The starting design was a 76-residue minibinder with two helices, modelled against a transcription elongation factor from Bacteroidota. No experiment lies behind this account: the structures and every verdict on binding were computed.

Target sequence: MDKLKLKDTLIALEKHHIDEAEMKYDDFLLGNLLDKTDVIDDDDQSHHRQSIEISDQLEEQAHVHLEHFKTIQNISFTAKTVVEPGAVVSVNGRCMVIAVSKPVFTIDGRKFIGISTNAPIYKELAGKKAGESFVFNGNNFKIETVY

Starting binder: NNEITQFLLEILRSARRKVRKLTQKLIQKIRKARKKNGKDRKKIRKKLIKKVKRILQLFRFFTKFILKIIVEINKQ

Co-folded model of the target and the binder:
């Protein structure tokens, strides 16, 4: 696996999520303005407050993905022998990239999940090598590969 | 380096805040125009909505541009 392709994929996912958050903000804002009926709403002030709250939530989502974007840029994705940021760890045939939290994604037919260093499972993985075991949620696991 | 990336992200965040303030002011003008009588109300609203759309579109391009620069400067 080319680890630059992994980094590029993570970056592309974050850029997509930032664009998606901005698109949702734009759609929400414009949806409130594009009502073709000019109905004077008795709740104009309530709708304004809700609009600000939703806009703040959407801006916060973009902020989260901007922080993920920054984190990924600061990680070295060179080959690793130790579980640390930038490593890919295989356990029970599942690949975990140590970077940021990400649901499953696919690169060249391989499935990955993103694991942040704040994740509980990382506390048991950190600093370990291929062949070492760890316990998580009362179950024993063995690290198959680290790269 | 990390400092350049953080600086560009802060520029992006500052621009986002300014766009939010500008669009909120334009929204208030659109709401005031809605409460007025007559055909000029529709024309003013349509013009202001078009301006909001353009500002939002330009900012989305700006975001993509800043993120692209950050990626390029970190390719080493």
């Amino acid at each position: 696996m080319d680890k630059l392709k992994l980094k590029d994929t993570l970056i592309a996912l974050e850029k997509h999520h930032i664009d998606e958050a901005e698109m949702k903000y734009d759609d929400f804002l414009l949806g409130n303005l594009l009502d073709k009926t000019d109905v004077i709403d008795d709740d104009d002030q309530s709708h304004h407050r809700q609009s600000i709250e939703i806009s703040d939530q959407l801006e916060e989502q973009a902020h989260v993905h901007l922080e993920h974007f920054k984190t990924i840029q600061n990680i070295s994705f060179t080959a690793k022998t130790v579980v640390e940021p930038g490593a890919v760890v295989s356990v029970n045939g599942r690949c975990m990239v140590i970077a940021v939290s990400k649901p499953v994604f696919t690169i060249d037919g391989r499935k990955f999940i993103g694991i942040s260093t704040n994740a509980p499972i990382y506390k048991e993985l950190a600093g370990k090598k291929a062949g070492e075991s760890f316990v998580f949620n009362g179950n024993n696991f063995k690290i198959e590969t680290v790269y | 380096n990390n400092e350049i990336t953080q600086f560009l992200l802060e520029i992006l965040r500052s621009a986002r805040r300014k766009v939010r303030k500008l669009t909120q002011k334009l929204i208030q003008k659109i709401r005031k125009a809605r409460k007025k009588n007559g055909k000029d109300r529709k024309k003013i609203r349509k013009k202001l909505i078009k301006k909001v759309k353009r500002i939002l579109q330009l900012f989305r391009f700006f975001t993509k541009f800043i993120l692209k620069i950050i990626v390029e400067i970190n390719k080493q």

The binder lay along a mostly helical surface. Its R16, R20, R60 and K64 formed salt bridges with a patch made of target D19, E22 and E59. On one side, binder I27, I30 and I49 gathered around target L33; on the other, binder L67, I70 and V71 met target F69. Each mutant was compared with the template, the best design up to that point.

## Mutant 1: Q6M/L67F

Binding under Q6M/L67F was predicted to be badly impaired. Binder M6 still touched target K70 but lost the glutamine's hydrogen bond. F67 kept the leucine's contacts with target K15, I18 and F69 and added L66. The missing bond or the bulkier ring may have been responsible.

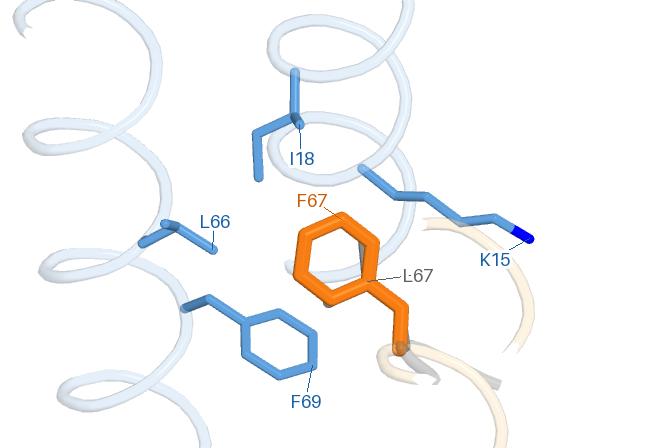
L67F beside target K15, I18, L66 and F69, with the old side chain gray, the new one orange and target residues blue. Only one of the repeated predictions is pictured each time, with dashes for its possible hydrogen bonds; the text counts only contacts that most of the models share.

## Mutant 2: R20A/R60K

Predicted affinity following R20A/R60K was far lower, and the model found no reliable placement for the binder. The arginines had paired with target E59 and D19, respectively. Alanine cannot form a salt bridge and lysine has less reach, so either swap could have hurt.

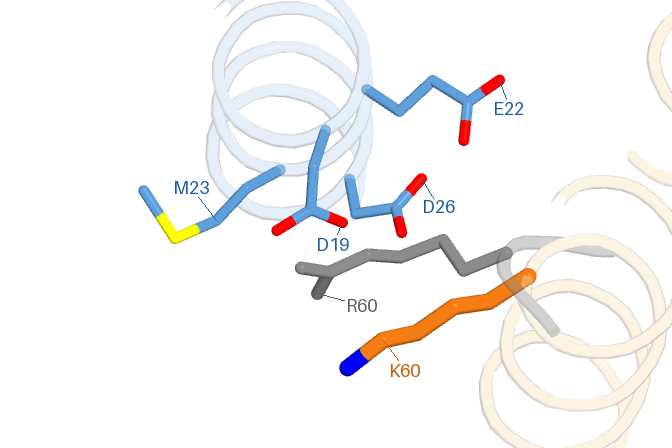
R60K laid onto the template's pose, near target D19, E22, M23 and D26.

## Mutant 3: Q6R/K35Y

Q6R/K35Y came out far worse than the template in the prediction, with no trustworthy binding arrangement. Binder Q6 had hydrogen-bonded to target K70, where an arginine might be repelled. Binder K35 had only grazed target D44.

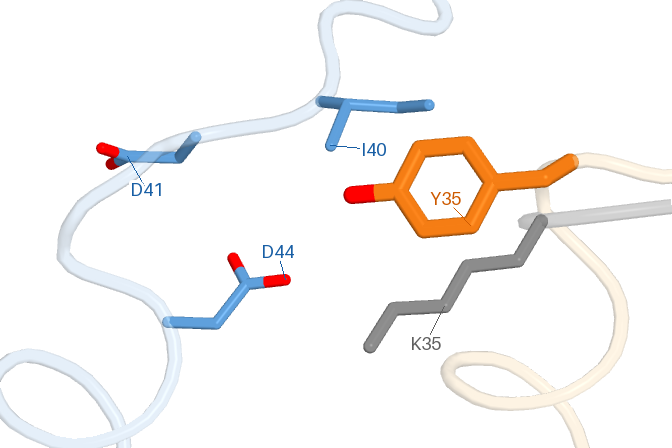
K35Y laid onto the template's pose, near target I40, D41 and D44.

## Mutant 4: F59T

The outcome of F59T was a predicted gain in binding. The phenylalanine had rested against target E22, while threonine made no lasting contact. Binder R16 switched from target E59 to D26, and binder I30 moved from target L33 to T37. Removing a large hydrophobic ring from beside a carboxylate may have let the helices settle better. This mutant became the template.

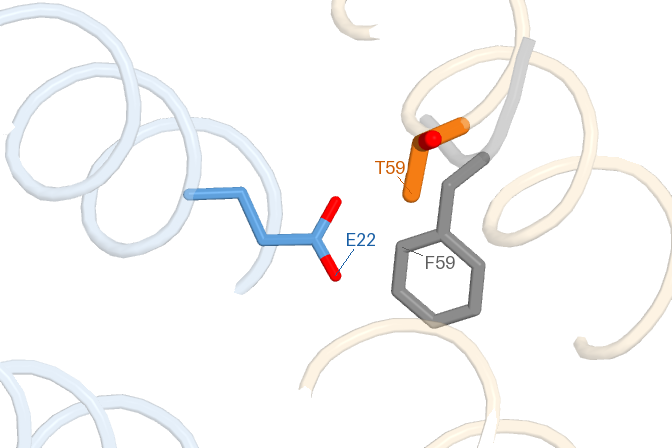
F59T next to target E22.

## Mutant 5: R34Q/K53R

When R34Q/K53R was introduced, the modelled complex was weaker. Binder R34 had lain along the target loop from T37 to I40, hydrogen-bonding to the backbone of D38 and V39. The shorter, neutral glutamine only brushed that loop. Binder R53 kept the lysine's contact with target L30, making position 34 the likelier cause.

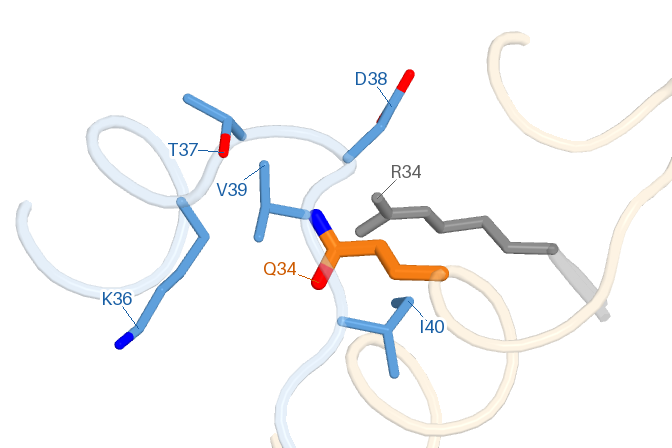
R34Q beside target K36, T37, D38, V39 and I40.

## Mutant 6: R34M/R45L

Under R34M/R45L, predicted binding was impaired, and the binder shifted position. Its R45 had held the same loop as R34, with a salt bridge to target D38 and hydrogen bonds to target L34 and T37. Neither replacement kept a stable contact, probably because hydrophobic side chains cannot supply those polar links.

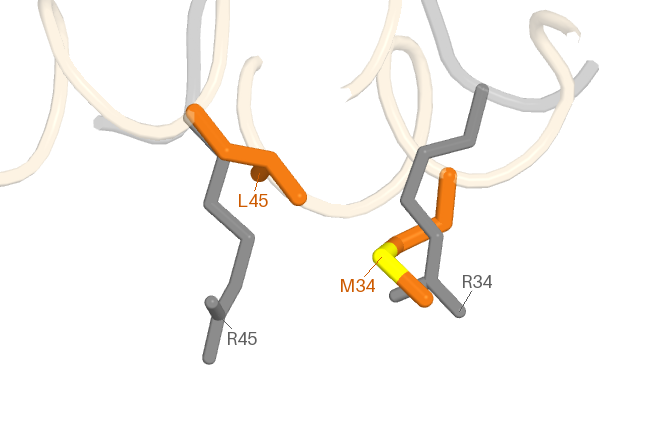
R34M/R45L with the old binder laid onto the new pose and no target residue close enough to draw.

## Mutant 7: L56Q

Following L56Q, computed affinity fell steeply. Binder L56 had rested against target D26, whereas the glutamine found no regular partner and the binder sat differently. In this template, the leucine apparently helped hold the arrangement together.

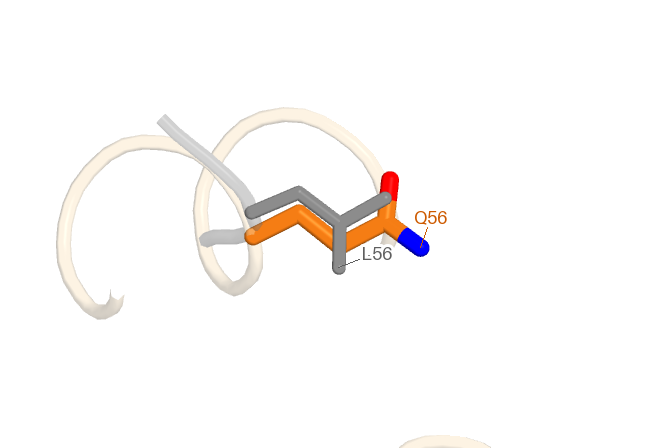
L56Q with the old binder laid onto the new pose and no target residue within drawing range.

## Mutant 8: K53Y/L67I

Set against the template, K53Y/L67I was predicted to be much worse. Binder Y53 scarcely reached target L30, which the lysine had leaned on, and binder R34 lost target V39. I67 retained target K15, I18 and F69. These modest changes do not explain so large a drop.

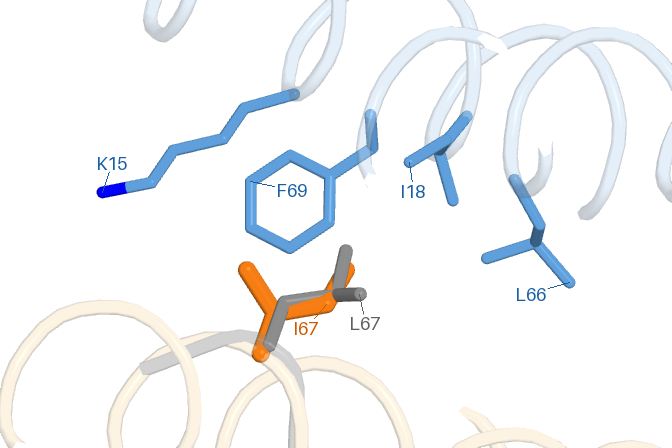
L67I among target K15, I18, L66 and F69.

## Mutant 9: R16N/I49W

R16N/I49W brought a large predicted loss of binding, with no convincing docked structure. Binder R16 had bridged target E22 and D26, a job for which asparagine lacks both length and charge. Tryptophan may also have been too big for the space binder I49 occupied against target L33 and L34.

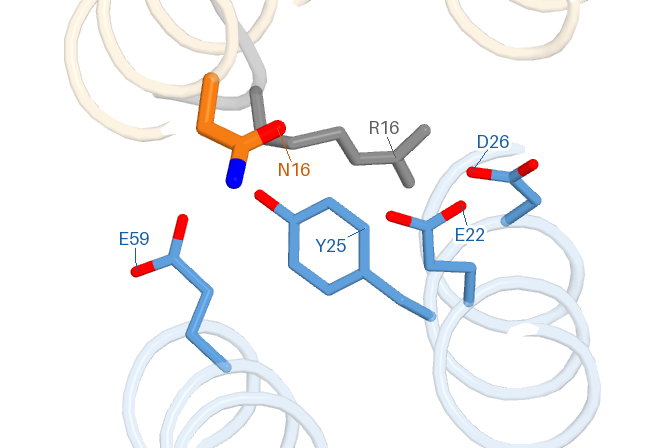
R16N laid onto the template's pose, near target E22, Y25, D26 and E59.

## Mutant 10: R45F

With R45F, the complex was expected to be weaker. Phenylalanine gave up the arginine's salt bridge to target D38 and hydrogen bonds to target L34 and T37, making no persistent contact itself. As a lone swap, it suggested that the arginine's polar tip mattered here.

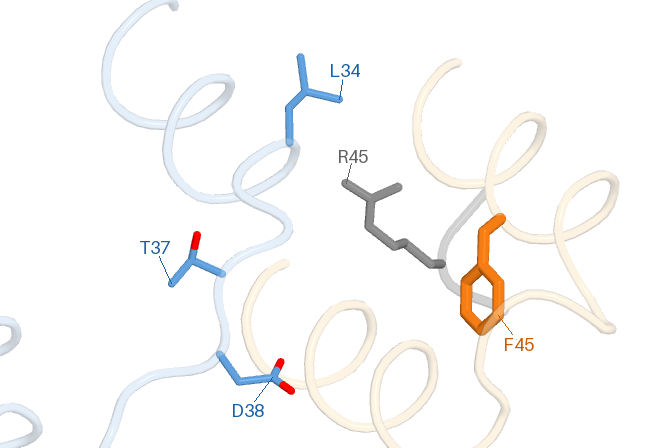
R45F near target L34, T37 and D38.

## Mutant 11: L56I/L67R

Binding under L56I/L67R was computed to be severely impaired, and the binder could not be placed reliably. Arginine put a charge where binder L67 had nestled against target I18, F69 and the positive K15, a plausible mismatch. The branched isoleucine at 56, formerly a leucine touching target D26, could also have contributed.

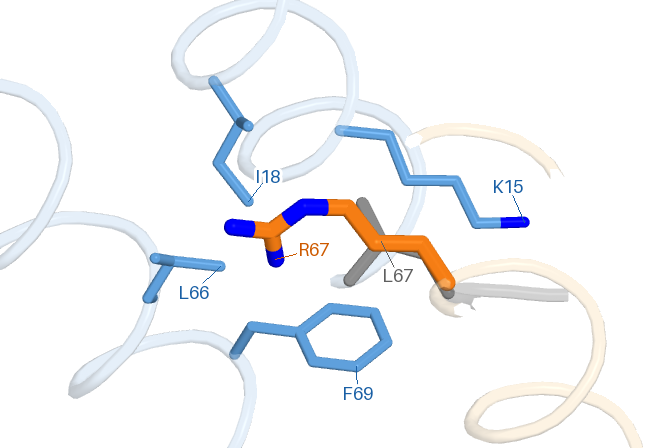
L67R laid onto the template's pose, near target K15, I18, L66 and F69.

## Mutant 12: R13Y/V52I

Predicted affinity following R13Y/V52I turned out higher. Binder R13 had hydrogen-bonded to target H63. Tyrosine instead lay against target H63 and L66 and hydrogen-bonded to E67, its ring and hydroxyl seemingly suiting this mixed surface. Binder I52 touched target L33 as valine had, and binder R16 returned from target D26 to E59. Both swaps joined the template, their separate shares unknown.

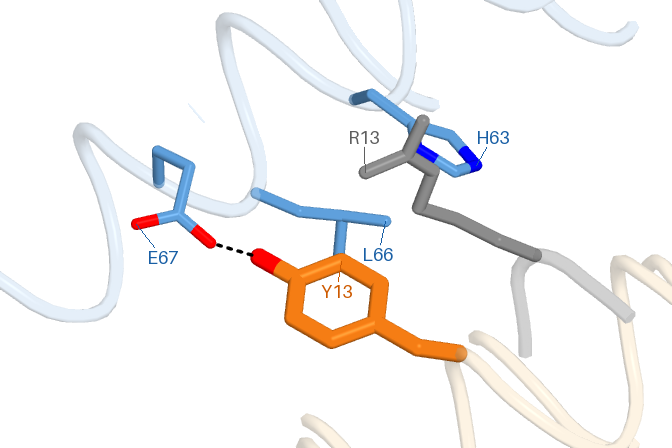
R13Y beside target H63, L66 and E67.

## Mutant 13: R45M/I70F

R45M/I70F compared unfavorably with the template in predicted binding. Methionine lost the hydrogen bond that binder R45 now made to the backbone of target L33. Binder F70 kept target F69 but traded Q73 for K70, and binder R60 lost its salt bridge to target D19. The result fitted a preference for arginine at 45 without isolating it.

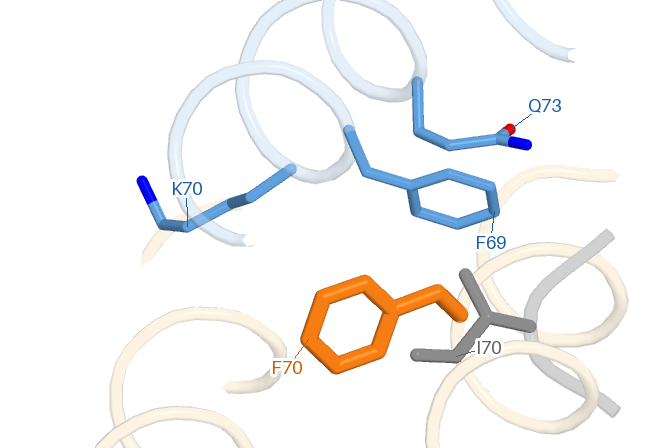
I70F beside target F69, K70 and Q73.

## Mutant 14: Q6N/L9M

The outcome of Q6N/L9M was improved binding in the model. At binder position 6, the hydrogen bond moved from target K70 to N74. Binder L9 had touched only target K70, whereas M9 also reached L66 and F69. Its flexible chain may have covered that hydrophobic patch better, though neither swap was tried alone. The pair was carried forward.

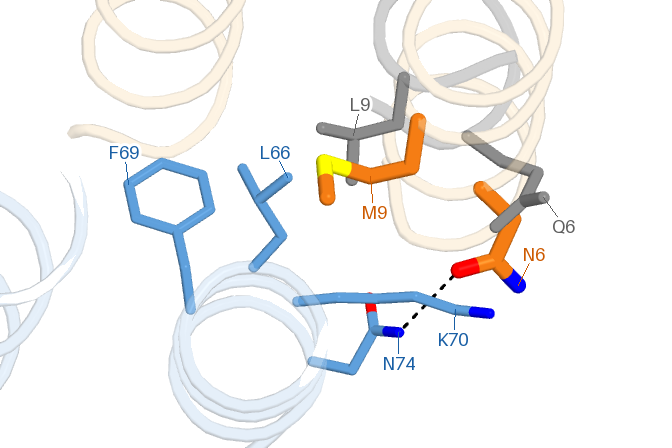
L9M and Q6N near target L66, F69, K70 and N74.

## Mutant 15: I30V/K53M

When I30V/K53M was introduced, the complex was predicted to be about as tight as before. Binder V30 still met target L33, and M53 still met target L30. The lysine's hydrocarbon stem, which methionine resembles, probably mattered more than its charge. The template stayed as it was.

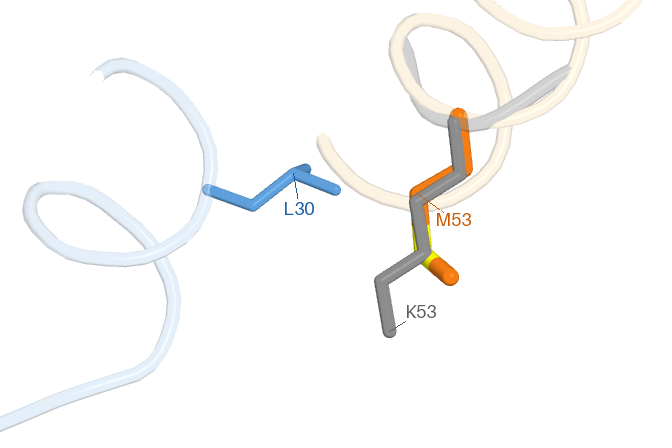
K53M against target L30.

## Mutant 16: L56Q/V71I

Under L56Q/V71I, predicted binding was essentially preserved. Binder Q56 lost the leucine's contact with target Y25 but kept D26 and L30, adding a hydrogen bond to D26. Binder I71 retained target F69 and also reached I11. L56Q had been costly alone, so the newer template or V71I may have compensated. Neither swap was kept.

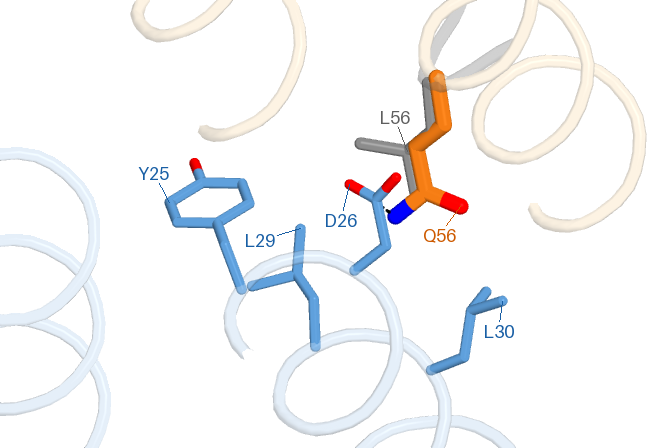
L56Q among target Y25, D26, L29 and L30.

## Mutant 17: R16E/K35R

Following R16E/K35R, computed affinity was far lower and the binder lay differently. Its R16 had formed salt bridges with target E22 and E59 and touched L66; glutamate held none of these. Binder position 35 had no sustained contact before or after, so charge repulsion at 16 was the likely cause.

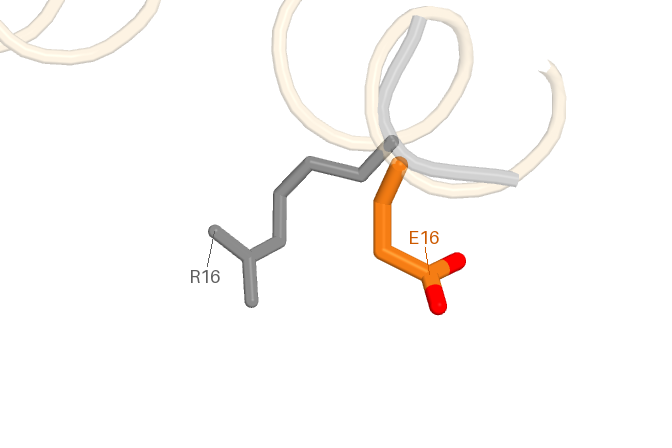
R16E with the old binder laid onto the new pose and no target residue near enough to show.

## The final design

The best design was mutant 14, carrying Q6N/L9M/R13Y/V52I/F59T. It was predicted to bind far better than the start, with a confidently modelled interface.

Final binder: NNEITNFLMEILYSARRKVRKLTQKLIQKIRKARKKNGKDRKKIRKKLIKKIKRILQLTRFFTKFILKIIVEINKQ

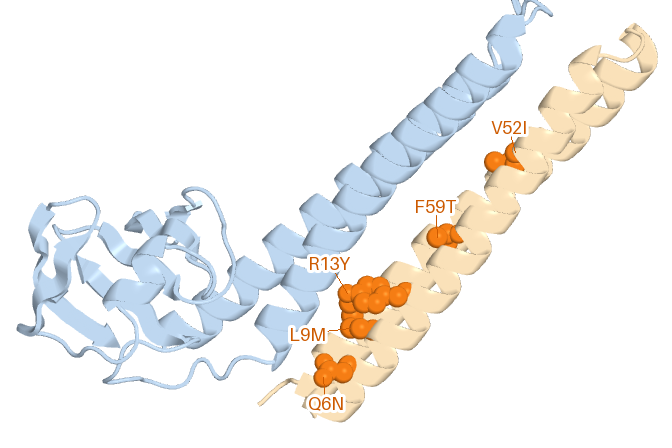
The final complex, with the target pale blue, the binder pale orange and side chains that differ from the start as orange spheres.

## What this target wants

The predictions favored long, positive side chains facing the target's acids: binder R16 and R20 at target E22 and E59, R60 at target D26, K64 at target D19, and R31 and R34 around target D38 and D44. They also favored arginine at binder 45, hydrogen-bonding to the target backbone.

Two hydrophobic patches flanked the central salt bridges. Target L29, L30 and L33 took aliphatic side chains from binder positions 27, 30, 49, 52 and 56. Target L66 and F69 were covered by binder M9, Y13, L67, I70 and V71, with binder N6 hydrogen-bonding to target N74 nearby. At binder 59, threonine was preferred to phenylalanine.

The predictions argued against neutral or acidic residues at binder 16, replacing the arginine at 34, and hydrophobic residues at 45. Every mutant that changed binder L67 also fared badly, although each carried a second swap. Binder positions 30 and 53 accepted valine and methionine together, while glutamine at 56 depended on its context.